Biochemist: Our target is a phage N-6-adenine-methyltransferase, possibly just one domain of it: MINKALFSSNRKDWETPQELFNSLNSEFHFTLDAAANQYNHKCSKYYTVEDNGLLQDWSNETVFINPPYGNELKAWVRKAYYQNRIHNNLIVMLLPARTDTKWFHTYINNHAEIRFLKGRIKFVGAKYSAPFPSMVIIFHPQFDSIPEVDPDFAPVSESF
The starting binder is a nanobody, numbered here straight along its chain rather than by an antibody scheme: QVQLQESGGGLVQAGDSLRLSCAASGRILGIGNMGWFRQAPGKEREFVAASGEENYIADSVKGRFTISRNNAKNTVYLQMNSLKPEDTAVYYCVAEVWYDDDDSGGILLEDYWGQGTQVTVSS

A model of the two together, with the target as the first chain:
């Protein structure tokens, strides 16, 4: 019998290691885990796949997100960006360090604090460490540390 | 596009050795487990060996087959010693390949399979 776990390739959601979450949580004190399931939620308030965090309002929350890394990744990044701009809340994402993408340059670069992680993450339940580098993205409340787009010129008015 | 290319198959006598190679090429962010399955005529495909953070060898070939890997070349090797007629099969390389999705800019993980290489062990 083949060991199905050795060659299961459709996984695109990766559970955050508890030590990494604890380190971030000690700094930021999260109230919401926006992309969770009943096995990997890191906060008492969380949205599962069935809830679909992309459809939820994240206002009045300090948000942690380790989103699915597949074809939905851009949508999660976009939502985090707009929820932060609209609600002025702290949102922290754990992402692959894909600095070559449009979504990185549209929503993250010059809009968020970026922390590049040393080494490769071994996600909970994974057979091996991820074969990609990771970054932590912090969308700060507008008035705390990272300037938003300058309101005096057109970039805020550009369509996406 | 990712491709797996096997080599090293052939016709040998019982007791002989063969070394199979499989190289992954294309636009690859990384490879997880990489290994071998085999399929004899009229039988189901069966696991042989895999290399990752640990190595795994099927019980049916333990002690005769070993697996090794060169990560710099994205290549896995199957050393097959003391070959028996029942080892006759098409040997398929398989790899868990991480790659970027051009449309979404995300990261995908898929299994890729080679075309197979024939190993025939005559008595």
């Amino acid at each position: 019998m083949i060991n199905k776990a050795l060659f299961s390739s459709n996984r695109k959601d990766w559970e955050t290691p508890q030590e990494l979450f604890n380190s971030l949580n000690s700094e930021f004190h999260f109230t919401l885990d926006a992309a969770a399931n009943q096995y990997n939620h890191k906060c008492s308030k969380y949205y599962t796949v069935e809830d679909n965090g992309l459809l939820q309002d994240w206002s009045n929350e300090t948000v942690f997100i380790n989103p699915p890394y597949g074809n939905e990744l851009k949508a999660w990044v976009r939502k985090a960006y707009y929820q932060n701009r609209i609600h002025n809340n702290l949102i922290v994402m754990l992402l692959p360090a894909r600095t070559d993408t449009k979504w990185f340059h549209t929503y993250i670069n010059n809009h968020a604090e970026i922390r590049f992680l040393k080494g490769r993450i071994k996600f909970v339940g994974a057979k091996y460490s991820a074969p990609f580098p990771s970054m932590v993205i912090i969308f700060h409340p507008q008035f705390d540390s990272i300037p938003e787009v300058d309101p005096d010129f057109a970039p805020v008015s550009e369509s996406f | 596009q990712v491709q797996l290319q096997e080599s090293g198959g052939g016709l040998v006598q019982a007791g002989d050795s063969l070394r199979l190679s499989c190289a992954a090429s294309g636009r690859i962010l990384g490879i997880g487990n990489m290994g071998w399955f085999r399929q004899a005529p009229g039988k189901e495909r069966e696991f042989v060996a895999a290399s990752g953070e640990e190595n795994y060898i099927a019980d049916s070939v333990k002690g005769r087959f070993t697996i090794s890997r060169n990560n710099a070349k994205n290549t896995v090797y199957l050393q097959m010693n003391s070959l028996k007629p029942e080892d006759t099969a098409v040997y398929y390389c398989v790899a868990e390949v991480w790659y970027d999705d051009d449309d979404s800019g995300g990261i995908l993980l898929e299994d890729y399979w080679g075309q197979g290489t024939q190993v025939t062990v005559s008595s």
What does the site look like?

Structural biologist: It mixes greasy and charged patches. On the target, L6, F7, W14, P96 and F132 offer hydrophobic surface, Y128 adds an aromatic ring, and K127 and R98 bring positive charge, with the target's own D100 close to R98. The nanobody covers this mostly with its long CDR3. Its W98 rests against W14, Y128, P131 and F132, its I107 pairs backbone to backbone with Y69, and its framework residues F37 and F47 cover F7 and L6. All of this, structures and effects alike, is what a structure prediction model expects; none of it is measured, and real binding may differ.

Biochemist: Take the mutant with E96→D, I107→V and D111→N, all in CDR3. In the starting design, E96 contacts F7 and Y128 and forms a salt bridge with K127. I107 pairs with Y69 and sits against P96, R98 and F132, while D111 lies against F7. What happens?

Structural biologist: Together, the mutations are predicted to be neutral, so the starting design remains the best design so far. D96 loses the salt bridge with the target's K127 but hydrogen-bonds to S8 and Y128. V107 keeps the pairing with Y69 and gives up contact with R98, and N111 makes a backbone hydrogen bond to N10. Losses and gains may roughly cancel, since each new side chain resembles the old one.

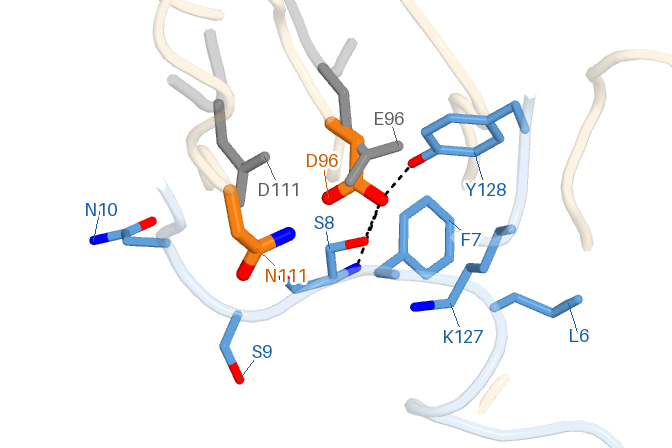
Close-up of E96→D and D111→N, with the old side chains gray, the new ones orange, and target residues including F7, S8, N10, K127 and Y128 blue. Each close-up shows one of several predicted models, with close polar atoms joined by dashes; the description keeps to bonds found in a majority of the models.

Biochemist: Next is a single mutation in CDR1, N33→D. The asparagine touches F7, and its side chain hydrogen-bonds to the backbone of L6. What does an acid do there?

Structural biologist: It is predicted to be beneficial, and D33 is carried forward in the best design so far. D33 still touches F7, but now forms a salt bridge with the target's K127 and a hydrogen bond to Y128. The nanobody's E96 loses its contacts with Y128 in the process. The likely reason is charge: a negative side chain suits a lysine better than a neutral one does.

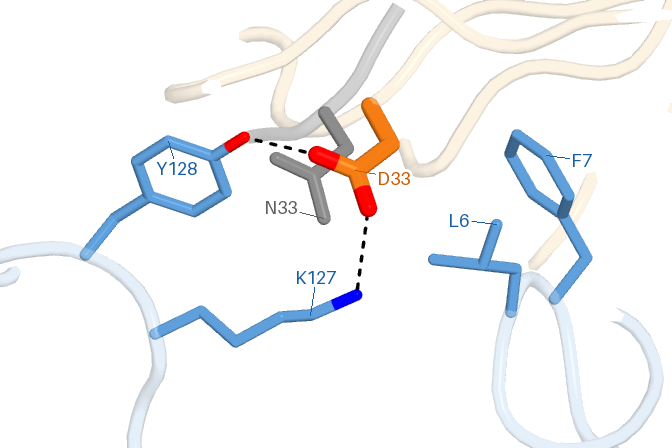
Close-up of N33→D with the target's L6, F7, K127 and Y128.

Biochemist: Now G106→I, in CDR3. That glycine makes a backbone hydrogen bond to the target's R98. Does a large side chain fit?

Structural biologist: This one is predicted to be strongly deleterious, and the best design so far is unchanged. The model no longer places the nanobody reliably on the target, so there are no new contacts to interpret. The bulk of isoleucine, where glycine has no side chain at all, is a plausible cause.

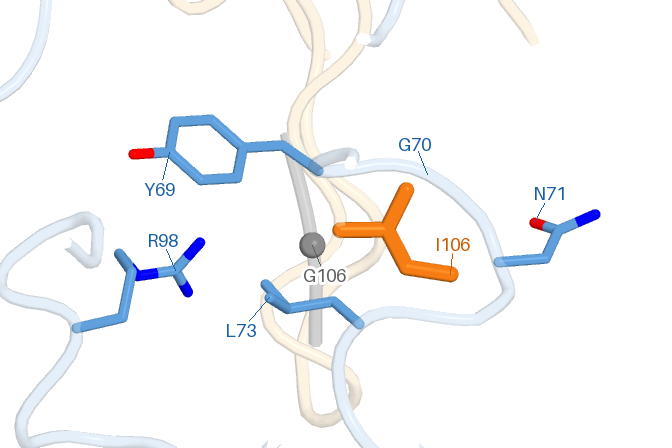
Close-up of G106→I with the target's Y69, G70, N71, L73 and R98.

Biochemist: The next mutant combines L29→W and G35→R in CDR1 with S104→I in CDR3. L29 has only slight contact with P131, and G35 only slight contact with F7. S104 does more: it lies against N71, and its side chain hydrogen-bonds to the backbone of G70.

Structural biologist: The trio is predicted to be strongly deleterious, so it is set aside. Again the complex has no dependable placement. Isoleucine cannot make the hydrogen bond that the serine side chain makes to G70, which may contribute, but the three mutations cannot be separated.

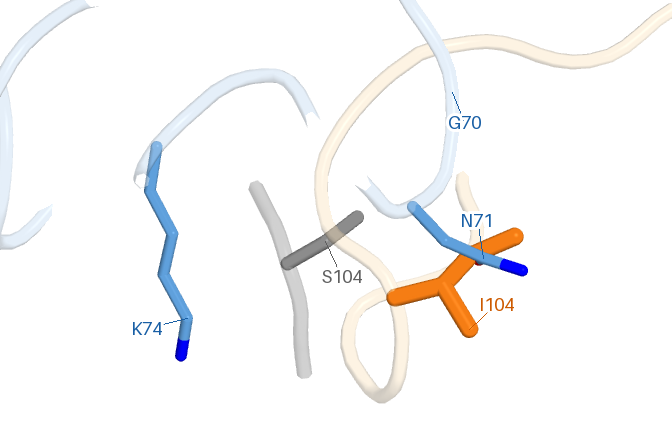
Close-up of S104→I near the target's G70, N71 and K74, with the mutant laid onto the earlier design's pose.

Biochemist: What about I107→S on its own? The isoleucine pairs with Y69 through its backbone and rests its side chain against P96, R98 and F132.

Structural biologist: It is predicted to be deleterious, plainly though not among the most severe, and I107 stays. The model gives no trustworthy arrangement for the serine. A small polar side chain offers little to the proline and phenylalanine that the isoleucine covers, which probably explains the drop.

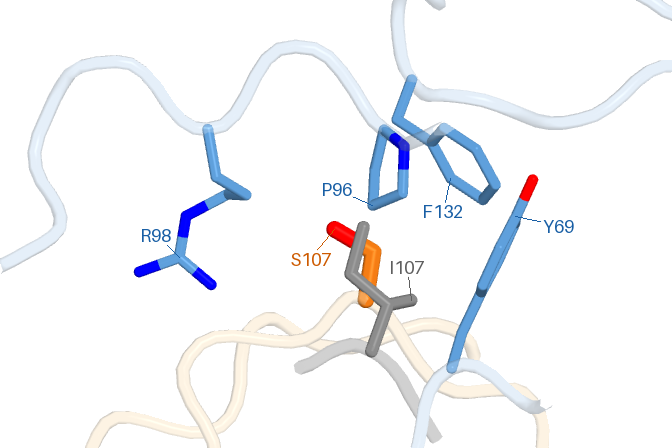
Close-up of I107→S with the target's Y69, P96, R98 and F132.

Biochemist: Then a pair: G30→V in CDR1 and L109→I in CDR3. G30 is only marginally in contact with P131, and L109 only marginally with R11 and W14.

Structural biologist: Despite those modest starting contacts, the pair is predicted to be strongly deleterious, and neither mutation is kept. The predicted complex loses its definite placement. The contacts don't explain so large an effect, and nothing here shows which mutation is responsible.

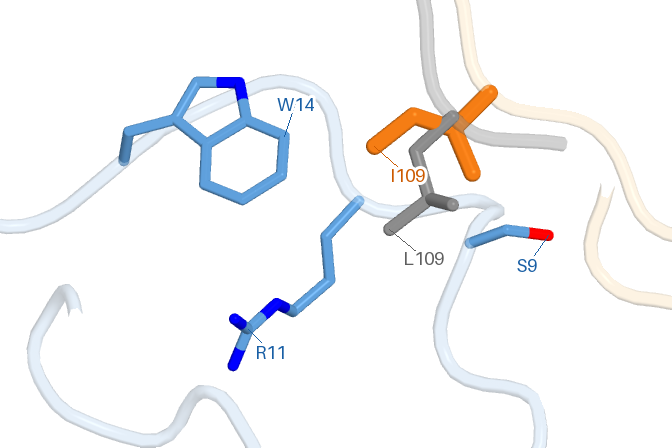
Close-up of L109→I with the target's S9, R11 and W14.

Biochemist: The next mutant has G32→I and G35→Q in CDR1, plus I107→V. G32 lies at the edge of Y128, G35 at the edge of F7, and I107 keeps its place against P96, R98 and F132 while pairing with Y69.

Structural biologist: That combination is predicted to be strongly deleterious, leaving the best design so far as it was. No reliable pose emerges. Because I107→V also appears in the neutral first mutant, the added bulk at the two glycines is the likelier problem, though neither is tested alone.

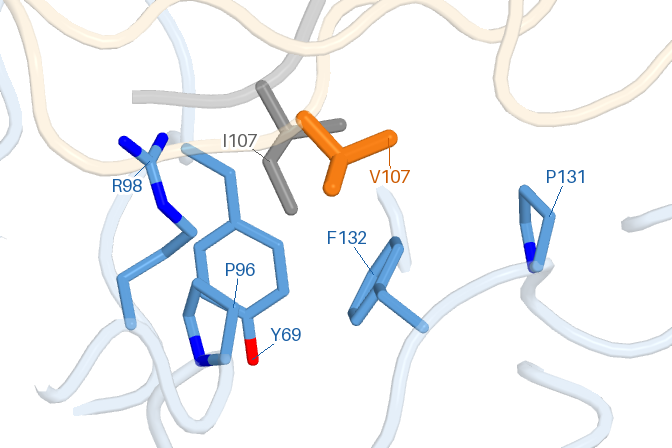
Close-up of I107→V near the target's Y69, P96, R98, P131 and F132, with the mutant laid onto the earlier design's pose.

Biochemist: Two CDR3 mutations now: D100→E and L108→F. The nanobody's D100 lies against the target's R98, and L108 covers G70.

Structural biologist: As a pair they are predicted to be beneficial, and both enter the best design so far. F108 reaches N71 as well as G70. E100 forms a salt bridge with R98, as does the nanobody's D102, although both acids also sit near the target's D100, which has the same charge. A larger aromatic surface and better-matched charge are both reasonable explanations, and this mutant cannot tell them apart.

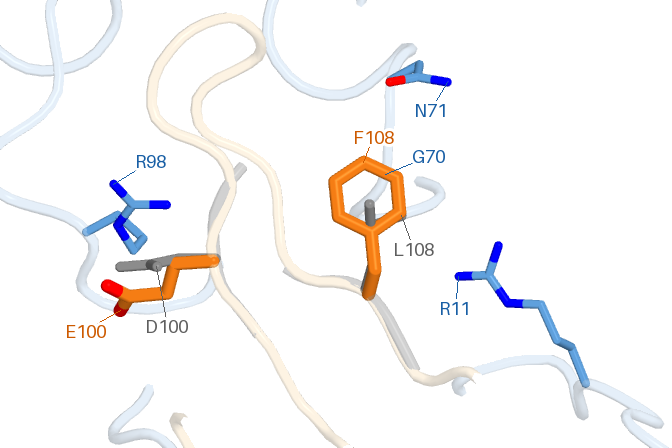
Close-up of L108→F and D100→E with the target's R11, G70, N71 and R98.

Biochemist: Consider G105→A with D111→T. G105 makes backbone hydrogen bonds to R98 and W103, and D111 rests on F7.

Structural biologist: The pair is predicted to be strongly deleterious, so G105 and D111 remain. T111 actually gains hydrogen bonds to the backbones of F7 and S9. Meanwhile A105 loses its hydrogen bonds to R98 and W103, G106 loses its own to R98, and D102 loses its salt bridge there. Even a methyl group may be too much at position 105, but the threonine could share the blame.

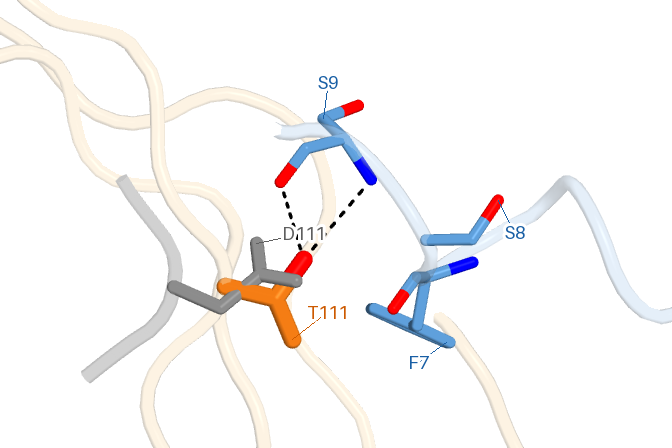
Close-up of D111→T with the target's F7, S8 and S9.

Biochemist: The next mutant takes E100→D, L109→N and D111→N together. E100 holds its salt bridge with R98, L109 rests on W14, and D111 on F7.

Structural biologist: The net effect is predicted to be neutral, and the best design so far keeps E100, L109 and D111. D100 retains the salt bridge with R98. N109 shifts from W14 to S9, while N111 hydrogen-bonds to S9 and to the backbone of F7. The nanobody's E96 lets go of F7. One acid replacing another probably preserves the charge match at R98.

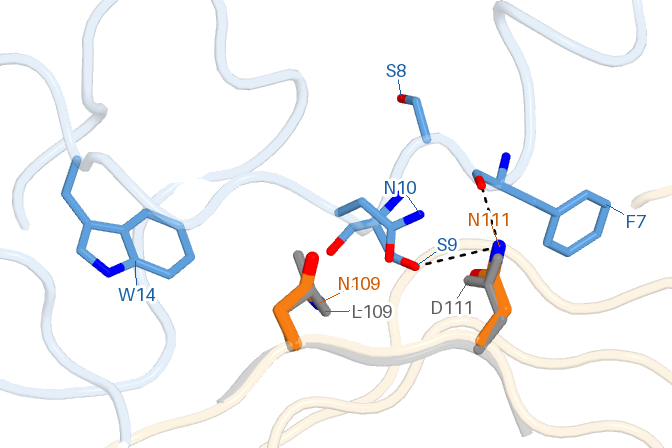
Close-up of D111→N and L109→N with the target's F7, S8, S9, N10 and W14.

Biochemist: And L109→N alone, which removes the leucine resting on W14?

Structural biologist: It makes no clear difference: the mutation is predicted to be neutral, and L109 stays. N109 makes only slight contact with R11, and the nanobody's E96 again loses F7. The leucine's contact with the tryptophan apparently contributes little to the predicted strength.

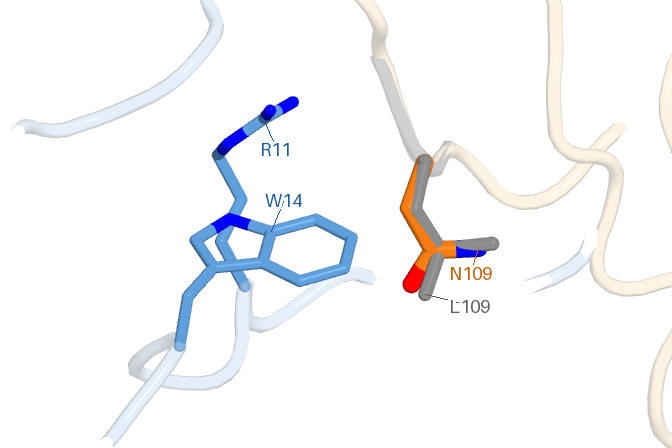
Close-up of L109→N with the target's R11 and W14.

Biochemist: Here position 107 changes again, as I107→D, alongside S104→T. I107 still pairs with Y69 and covers P96, R98 and F132. S104 now has only light contact with N71, K74 and W103.

Structural biologist: The double mutant is predicted to be strongly deleterious and is not carried forward. The model cannot settle on a placement. A charged side chain is a poor match for P96 and F132, a likely factor, though S104→T is not tested separately.

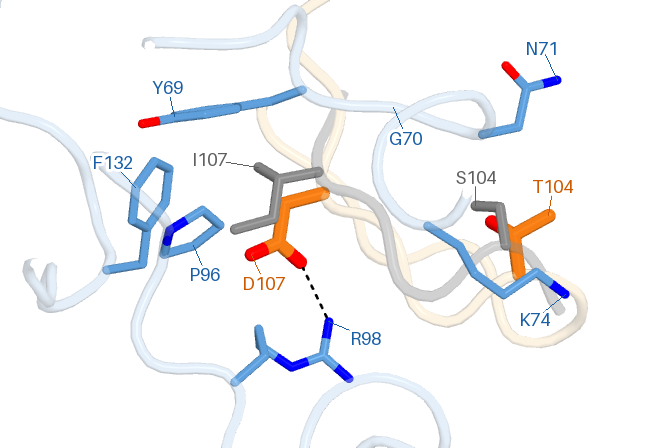
Close-up of I107→D and S104→T with target residues including Y69, N71, K74, P96, R98 and F132.

Biochemist: Suppose position 107 stays greasy, with I107→L, while S104→D brings an acid near K74. The original contacts are the ones just described.

Structural biologist: Even so, the pair is predicted to be strongly deleterious, and the best design so far stands. D104 does form a salt bridge with K74 and a backbone hydrogen bond to W103. L107 keeps Y69, P96 and F132 but loses R98, and the nanobody's E100 and D102 lose contacts with that arginine too. The weakened grip on R98 may outweigh the new salt bridge; which mutation causes it is unclear.

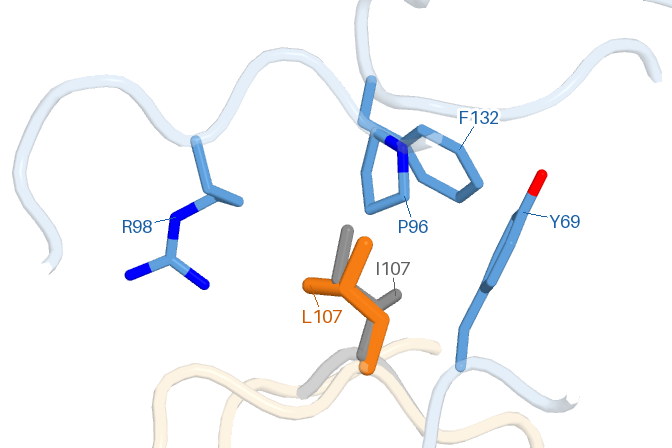
Close-up of I107→L with the target's Y69, P96, R98 and F132.

Biochemist: This mutant spans all the CDRs: G32→N, E53→D and E100→D. G32 only grazes Y128. E53 rests on Y128 and makes a backbone hydrogen bond to it, and E100 has its salt bridge with R98.

Structural biologist: Together they are predicted to be beneficial, and all three are carried forward. N32 now lies against Y128. D53 keeps its backbone hydrogen bond and adds a salt bridge with K127. D100 still touches R98 but without a salt bridge, and is no longer close to the target's D100. The added charge match at K127 is a reasonable explanation, but the mutations are not separated.

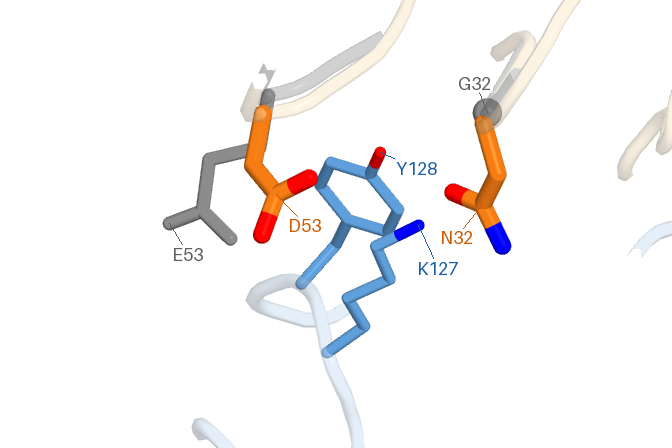
Close-up of E53→D and G32→N with the target's K127 and Y128.

Biochemist: Does L109→N behave differently in this new background, where the leucine still rests on W14?

Structural biologist: No, it is again predicted to be neutral, and L109 remains. This time N109 contacts both K12 and W14. Position 109 seems tolerant of this swap from greasy to polar.

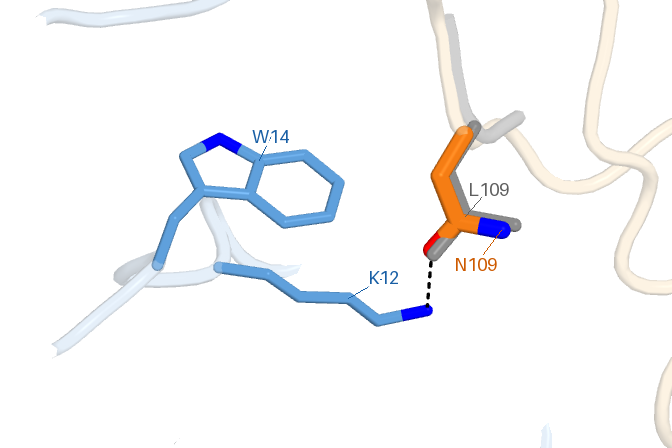
Close-up of L109→N with the target's K12 and W14.

Biochemist: Next come A95→V and I107→T. A95 has slight contact with F7, and I107 keeps its usual partners.

Structural biologist: This pair is predicted to be deleterious, so A95 and I107 stay. V95 has no consistent contact with the target. T107 keeps its pairing with Y69 and touches F132, but loses P96 and R98. Elsewhere, Y56 comes off L6 and D102 loses its salt bridge with R98. Threonine's smaller, more polar side chain probably covers this patch less well, though A95→V may also matter.

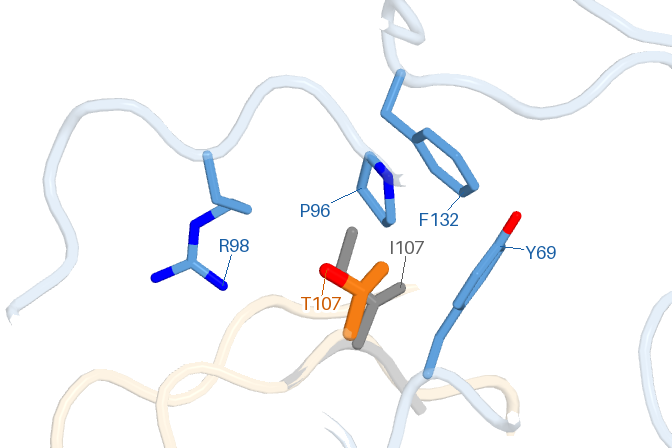
Close-up of I107→T with the target's Y69, P96, R98 and F132.

Biochemist: And G52→I in CDR2, where the glycine sits lightly beside Y128?

Structural biologist: It is predicted to be deleterious, and the best design so far keeps G52. I52 gains contact with K127, but the nanobody's D33 and D53 lose their contact with Y128, and Y56 loses L6. The bulky side chain probably disturbs its neighbors.

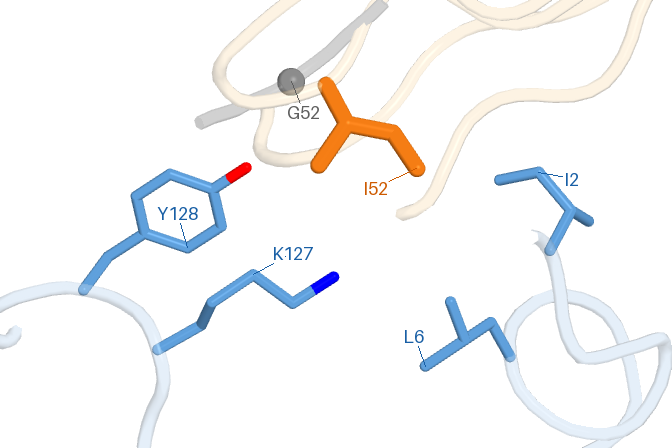
Close-up of G52→I with the target's I2, L6, K127 and Y128.

Biochemist: Which design comes out on top overall?

Structural biologist: The one that gained N32, D53 and D100. It differs from the start by G32→N, N33→D, E53→D and L108→F, since position 100 is back to aspartate. It is predicted to be far better than the start, with moderate confidence in its interface: QVQLQESGGGLVQAGDSLRLSCAASGRILGINDMGWFRQAPGKEREFVAASGDENYIADSVKGRFTISRNNAKNTVYLQMNSLKPEDTAVYYCVAEVWYDDDDSGGIFLEDYWGQGTQVTVSS

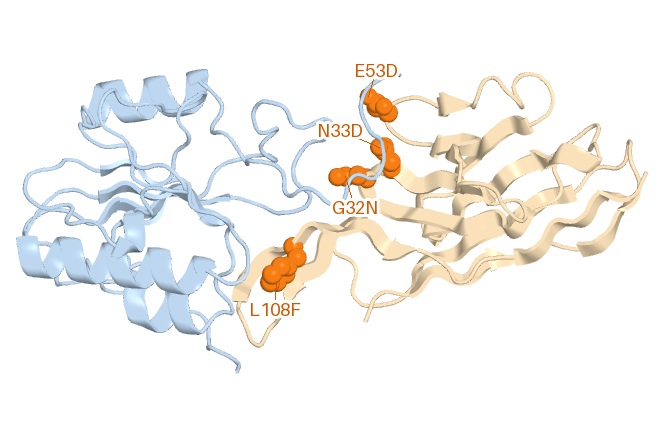
The whole final complex, with the target pale blue, the nanobody pale orange, and the side chains that differ from the start shown as orange spheres.

Biochemist: So what does this target want from a binder?

Structural biologist: The predictions favor acids facing K127. D33 has the clearest support, because it was tested alone; D53 looks helpful, but arrived with other mutations, as did N32 beside Y128. Near R98, acids at nanobody positions 100 and 102 suit the arginine, and at 100 either aspartate or glutamate appears acceptable.

Biochemist: And the greasy side?

Structural biologist: Keep isoleucine at 107, against P96, R98 and F132. Serine alone is unfavorable there, and the mutants carrying threonine, aspartate or leucine also do badly, though each has a second mutation. Valine is less certain, appearing in one neutral mutant and one poor one. An aromatic at 108, over G70 and N71, is promising but not isolated. W98, F37, F47 and V94 cover the hydrophobic surface around F7, L6 and W14 throughout; they are never varied, so their importance is only inferred.

Biochemist: What should a designer avoid?

Structural biologist: Bulk at the glycines, above all 106 and 52, where single mutations are unfavorable. Positions 105, 30, 32 and 35 call for caution, with less certainty: their poor results come in combinations, and asparagine at 32 belongs to a beneficial one. S104 is also best left alone, since every mutant that changes it does badly, always in company. Position 109 has more freedom, at least for asparagine. Finally, a new contact isn't enough by itself: several mutants gain one and still look worse, so the predictions favor additions that leave the contacts with Y69, R98 and Y128 in place.